Target, bacterial SsrA-binding protein: MPNIKVITKNRTANEYEIEEKFIAGISLLGSEVKSIRKGNVSIDEAVITFIKGRPFILNMYVAPYQNSHFGHEPTRTRALLLTKEEIEKLYGKATRKEMKIIPLSVIIKDNKLVKIEIGLGKKKKLWDKRKDIIEREMRRKERELRRF

Starting design, a 70-residue minibinder: DEDDEFVAFQEFVNQMYVAVRTGASLEARRRVVENYARQQGISVEEAIARAREYAADYPDSFGEFFEGLQ

In silico complex, binder last:
Amino acid sequence: MPNIKVITKNRTANEYEIEEKFIAGISLLGSEVKSIRKGNVSIDEAVITFIKGRPFILNMYVAPYQNSHFGHEPTRTRALLLTKEEIEKLYGKATRKEMKIIPLSVIIKDNKLVKIEIGLGKKKKLWDKRKDIIEREMRRKERELRRF
Amino acid sequence: DEDDEFVAFQEFVNQMYVAVRTGASLEARRRVVENYARQQGISVEEAIARAREYAADYPDSFGEFFEGLQ
């Protein structure tokens, strides 16, 4: 079974109802890999875009690695690696279905490779948030009744 | 440290990607593979095999890298 370790999550991702998920490779410098493995990375402000049909992640922050002097620009644009079918689906749904492509997490797969989990989804409506709250309250009450 | 092997491989992947994006010559692409192989103490043949295994998931990104290699 693949071993997936989550390094960091996008704090804004819970604003979206995610319909599909993808695991992307990412083109990284060695100093960036070292910083990511230490957890010194953030995708809270990151965005995914297409340039000439190829996917990139922008504003992904990777802290400088100690003792390498300025080894990389912290928020440099980085290429994402996806299959042709995945690229076509993401681009098509983002442009035609008003869906958003959201970076969800930075992971290490099989204790070896840094990957980006990305989601395809839509912004949650206020009504959906209310329903979640009501369901939580009902479960809490049900648990209290079972104690008797 | 004990993670140097994994760091080196991801750097190798980055160099392969850059080589494709810049239209690097066969000689330049061969050097990318040779440098990785030397760094890891493995044969060039083994380095190419590792590269192909990774790149199989991303043919649009790396397909041209292997033309003329091996």

The site combines nonpolar target residues (V33, L81, L113), exposed backbone and basic side chains (R37, R54, K84, K115). The binder meets it with helix 1 and a stretch running from helix 3 into helix 4. All structures and outcomes here are computed predictions, untested by experiment. Each variant is made from, and compared with, the best design so far, called the baseline.

## Variant 1: Q10L

Q: What does Q10L, in binder helix 1, do?

A: It gives a far poorer predicted binder. Q10 touches target V33, L113 and V114 and hydrogen-bonds to the V114 backbone. Leucine's side chain cannot make that bond, which may explain why the binder is no longer placed reliably. Q10 stays.

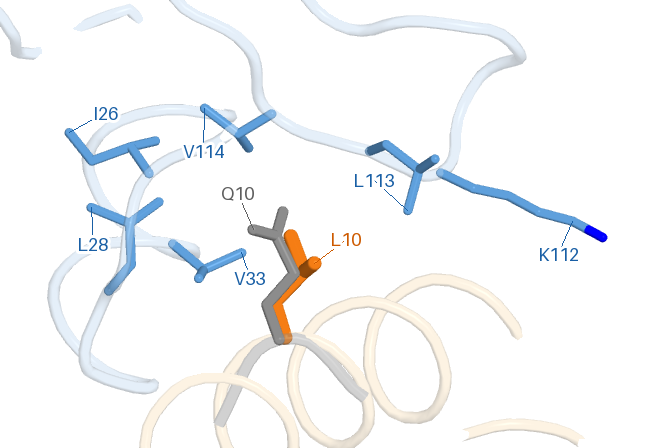
Q10L, with the old side chain gray, the new one orange, and target residues including V33, L113 and V114 blue. Dashes in these pictures mark polar contacts in a single prediction; the description keeps to bonds found in a majority of the models.

## Variant 2: N14H

Q: How does N14H, a turn further along, fare?

A: This is a better predicted binder and becomes the baseline. Histidine keeps asparagine's hydrogen bond to target S27 and its contact with L28, and also reaches L29. The ring seems to cover more of this target loop while remaining suitably polar.

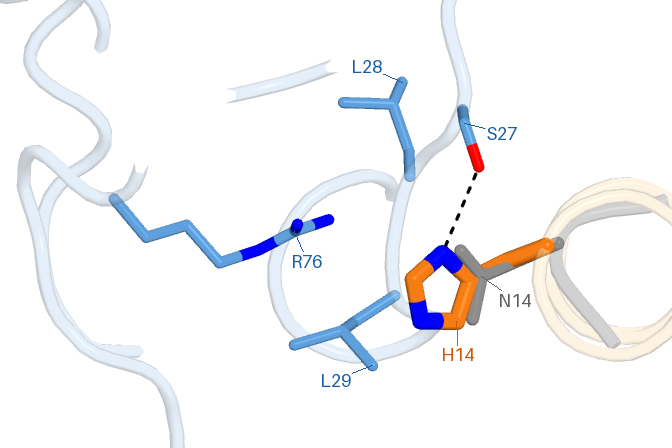
N14H beside target S27, L28, L29 and R76.

## Variant 3: Y17P

Q: What follows from Y17P in helix 1?

A: A far poorer predicted binder results, so Y17 stays. The tyrosine lies against target A79 and L81, whereas the proline variant has no dependable placement. Proline removes the aromatic ring and tends to break helices, and either could be responsible.

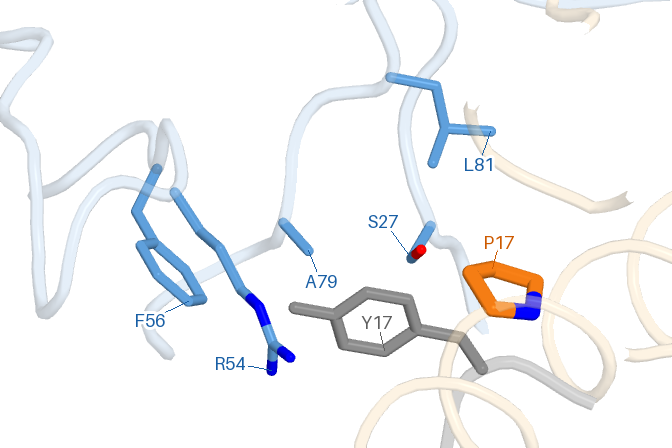
Y17P with nearby target residues, including A79 and L81.

## Variant 4: D3E+F6A+H14E+R21Q

Q: How does helix 1 respond to D3E+F6A+H14E+R21Q?

A: The combination is a much poorer predicted binder and is dropped. E3 keeps the salt bridge to target R37, A6 still touches target K112, and Q21 hydrogen-bonds to target R54. E14 keeps its bond to target S27 and adds a salt bridge to R76. However, binder E11 trades its hydrogen bond to the target G30 backbone for simple contact. That loss or the removed rings may outweigh the new polar contacts, but no single mutation can be blamed.

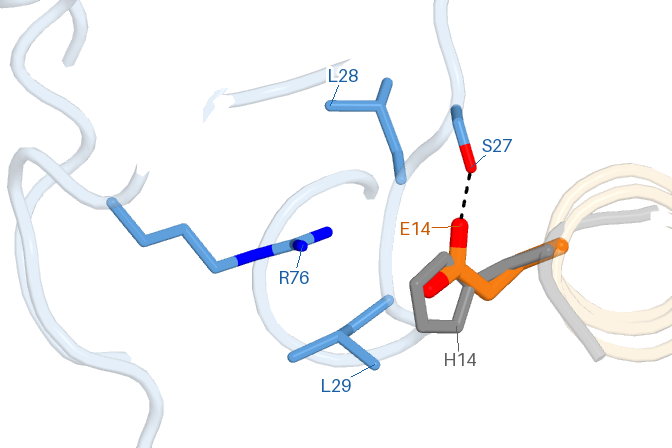
H14E beside target S27, L28, L29 and R76.

## Variant 5: Q10L

Q: What does Q10L do now that the binder carries H14?

A: Again the variant is a far poorer predicted binder and is discarded. Baseline Q10 still bonds to the target V114 backbone, and with leucine the binding arrangement is uncertain. The repeat suggests that this spot needs a polar group despite its nonpolar surroundings.

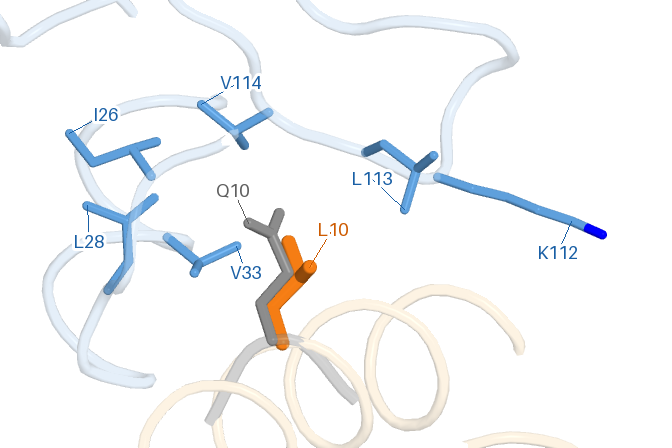
Q10L among target I26, L28, V33, K112, L113 and V114.

## Variant 6: D3E

Q: What about D3E alone, near the start of helix 1?

A: It makes a better predicted binder and is carried forward. Both acids form a salt bridge with target R37, but glutamate also rests against that arginine, probably thanks to its extra methylene. A useful mutation can thus hide in a losing combination such as variant 4.

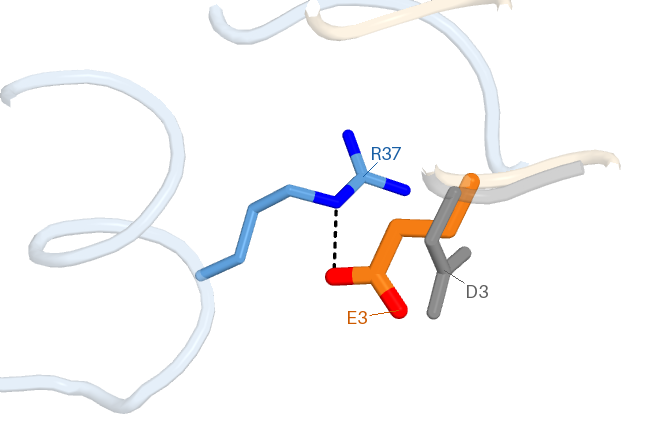
D3E beside target R37.

## Variant 7: E11R+R21L+D57N+Y58A

Q: What comes of E11R+R21L+D57N+Y58A, spanning helix 1, helix 3 and the following loop?

A: The design is a far poorer predicted binder and is set aside. No trustworthy complex emerges. In the baseline, E11 hydrogen-bonds to the target G30 backbone, while Y58 touches target L81 and L82 and bonds to K115. R21 meets target R54, and D57 only grazes target T83. Losing the tyrosine and reversing a charge near a basic surface are plausible causes, though neither is isolated.

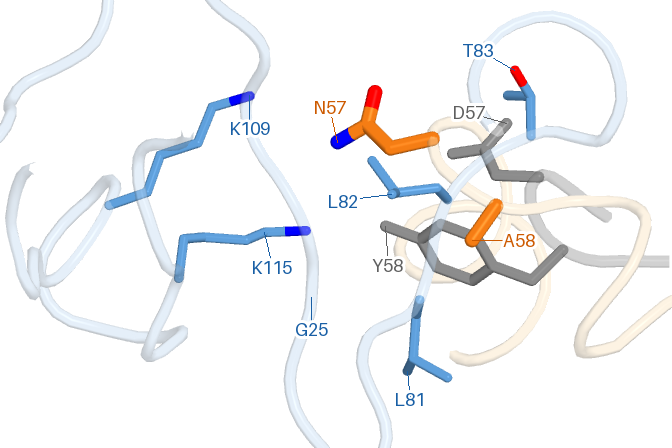
Y58A and D57N near target residues including L81, L82, T83 and K115.

## Variant 8: D4E+R21M+D60W+S61Q

Q: What comes of D4E+R21M+D60W+S61Q, in helices 1 and 4?

A: Together they give a better predicted binder, and all four enter the baseline. M21 keeps contact with target R54 without arginine's like charge. W60 extends from target K84, which D60 already touches, to R54 and I87. Where S61 only brushes the target, Q61 hydrogen-bonds to the backbone of its L80 and L82 and lies against L81 and I87. Binder Y58 also gains a bond to the target G25 backbone, while position 4 has no lasting contact either way. Reduced repulsion and a closer fit probably help, but the credit belongs to the set.

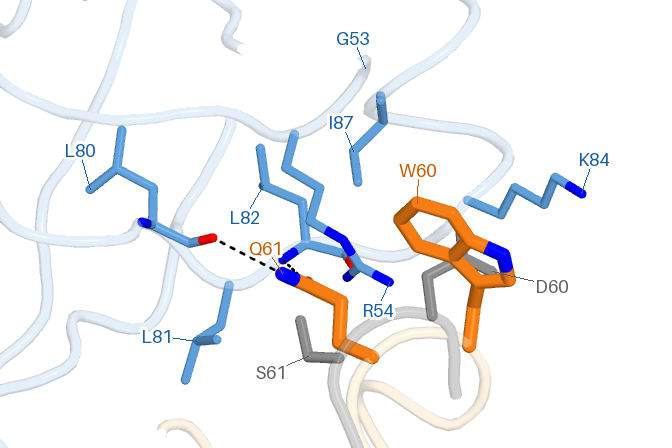
S61Q and D60W with target residues including R54, L80, L82, K84 and I87.

## Variant 9: V18E

Q: What is the effect of V18E in helix 1?

A: Predicted binding is about the same, and V18 stays. Neither side chain holds a contact with the target, so the added charge apparently finds no partner there.

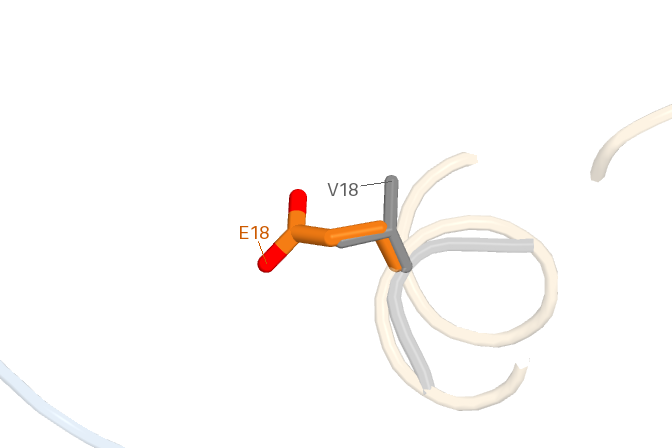
V18E, with no target residue close enough to draw.

## Variant 10: E45A

Q: How does E45A, in helix 3, compare?

A: The variant is neither a better nor a poorer predicted binder. Position 45 lies away from the interface with either residue, which likely makes its charge unimportant to binding. The baseline stands.

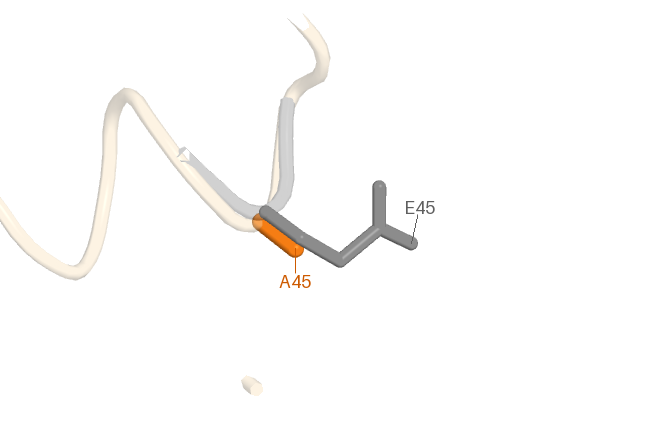
E45A, with no target residue in drawing range.

## Variant 11: M16R

Q: What happens with M16R in helix 1?

A: It yields a comparable predicted binder and is not kept. Neither residue engages the target steadily. Elsewhere, binder F6 gains contact with target V33, R37 and I108, while binder Q10 loses touch with target L113, with no clear net effect.

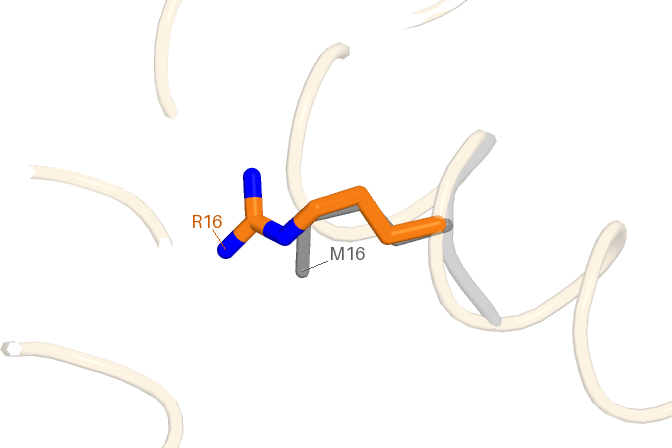
M16R, with no target residue near enough to show.

## Variant 12: Y58L

Q: What does Y58L do in the loop between helices 3 and 4?

A: It produces a poorer predicted binder, so Y58 remains. Leucine preserves contact with target L81 and L82 but loses the hydrogen bonds to target K115 and the G25 backbone. Tyrosine's polar bonding therefore seems to add something that nonpolar contact alone cannot.

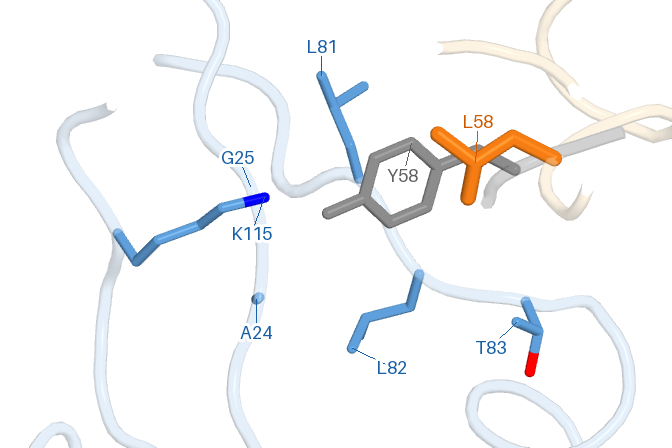
Y58L near target residues including G25, L81, L82 and K115.

## Variant 13: F6D+E11I+Y17M+W60I

Q: How does F6D+E11I+Y17M+W60I, across helices 1 and 4, fare?

A: This much poorer predicted binder is dropped. D6 loses target L113, I11 lacks the bond to the target G30 backbone, M17 loses target A79, and I60 no longer reaches target R54. Binder V7 also parts from target G30 and K34, and binder M21 shifts from target R54 to F56. The interface appears to thin in several places, and the individual effects cannot be separated.

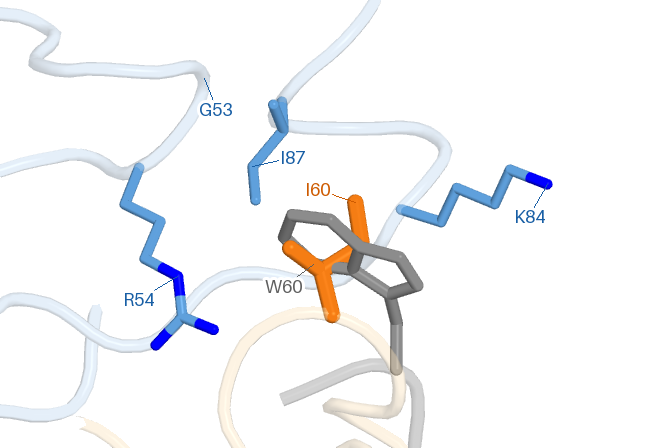
W60I beside target G53, R54, K84 and I87.

## Variant 14: V13I

Q: What does V13I, adding a carbon in helix 1, change?

A: Predicted binding hardly moves, and V13 stays. Both residues only skim target L81, so the extra bulk seems to add little. Binder F6 exchanges contact with target L113 for N111.

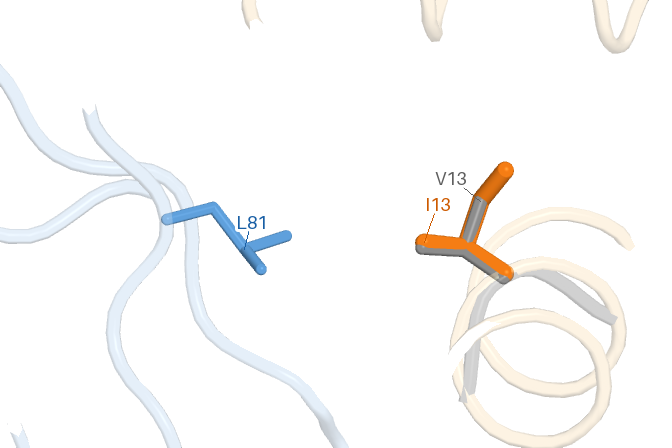
V13I beside target L81.

## Variant 15: F6L

Q: How does F6L, in helix 1, compare?

A: The result is a similar predicted binder, leaving the baseline unchanged. Leucine keeps contact with target K112 and swaps L113 for R37, while binder E3 loses its salt bridge to that arginine. These changes may offset one another, and an aromatic ring appears optional here.

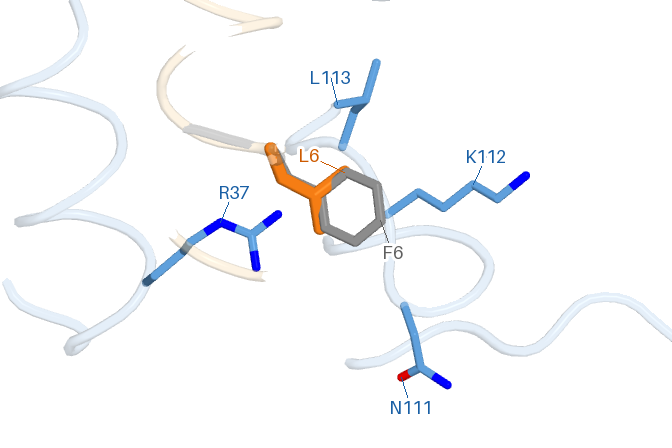
F6L among target R37, N111, K112 and L113.

## Variant 16: Q61R

Q: What is the effect of Q61R in helix 4?

A: It makes a far poorer predicted binder, so Q61 stays. Arginine gives up the bonds to the target L80 and L82 backbone and the contacts with L81 and I87, and brings positive charge near target R54. Binder Y58 also loses its bond to target G25. Poor fit and repulsion probably both contribute.

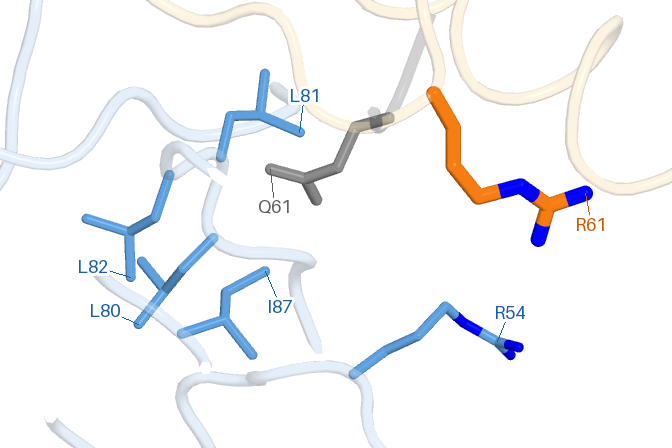
Q61R beside target R54, L80, L81, L82 and I87.

## The resulting design

The best design is variant 8, a far better predicted binder than the start, carrying D3E+D4E+N14H+R21M+D60W+S61Q.

Its sequence: DEEEEFVAFQEFVHQMYVAVMTGASLEARRRVVENYARQQGISVEEAIARAREYAADYPWQFGEFFEGLQ

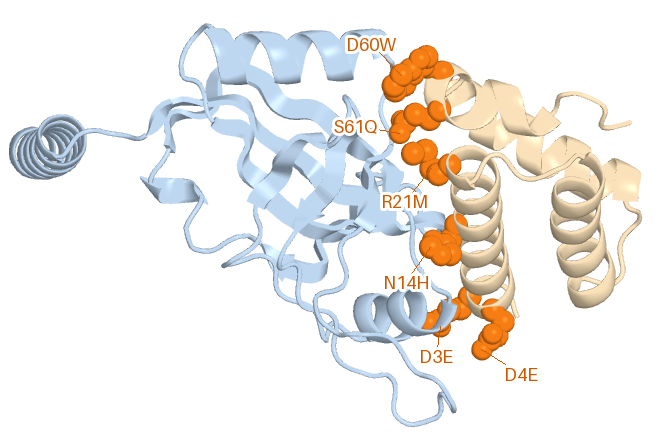
The final complex, with the target pale blue, the binder pale orange and side chains that differ from the start as orange spheres.

## What this target wants

The predictions favor binder side chains that hydrogen-bond to exposed target backbone while lying against nonpolar neighbors. The clearest cases are Q10 at target V114, Y58 at target G25, and Q61 at target L80 and L82, since a single replacement at each weakens predicted binding. E11 at target G30 may act similarly, but is mutated only in combinations.

They also favor H14 over asparagine at the target's S27–L29 loop, and E3 over aspartate beside target R37. Binder F9, Y17, Y54 and F62 supply aromatic cover around target L81 and L113, while position 6 accepts phenylalanine or leucine. Uncharged M21 and bulky W60 appear to suit the area around target R54, though their support comes from grouped mutations.

The predictions argue against replacing the hydrogen-bonding anchors with purely nonpolar residues, putting proline within helix 1, or adding positive charge near target R54. The mutations tried at binder positions 13, 16, 18 and 45, which have little or no target contact, make little difference.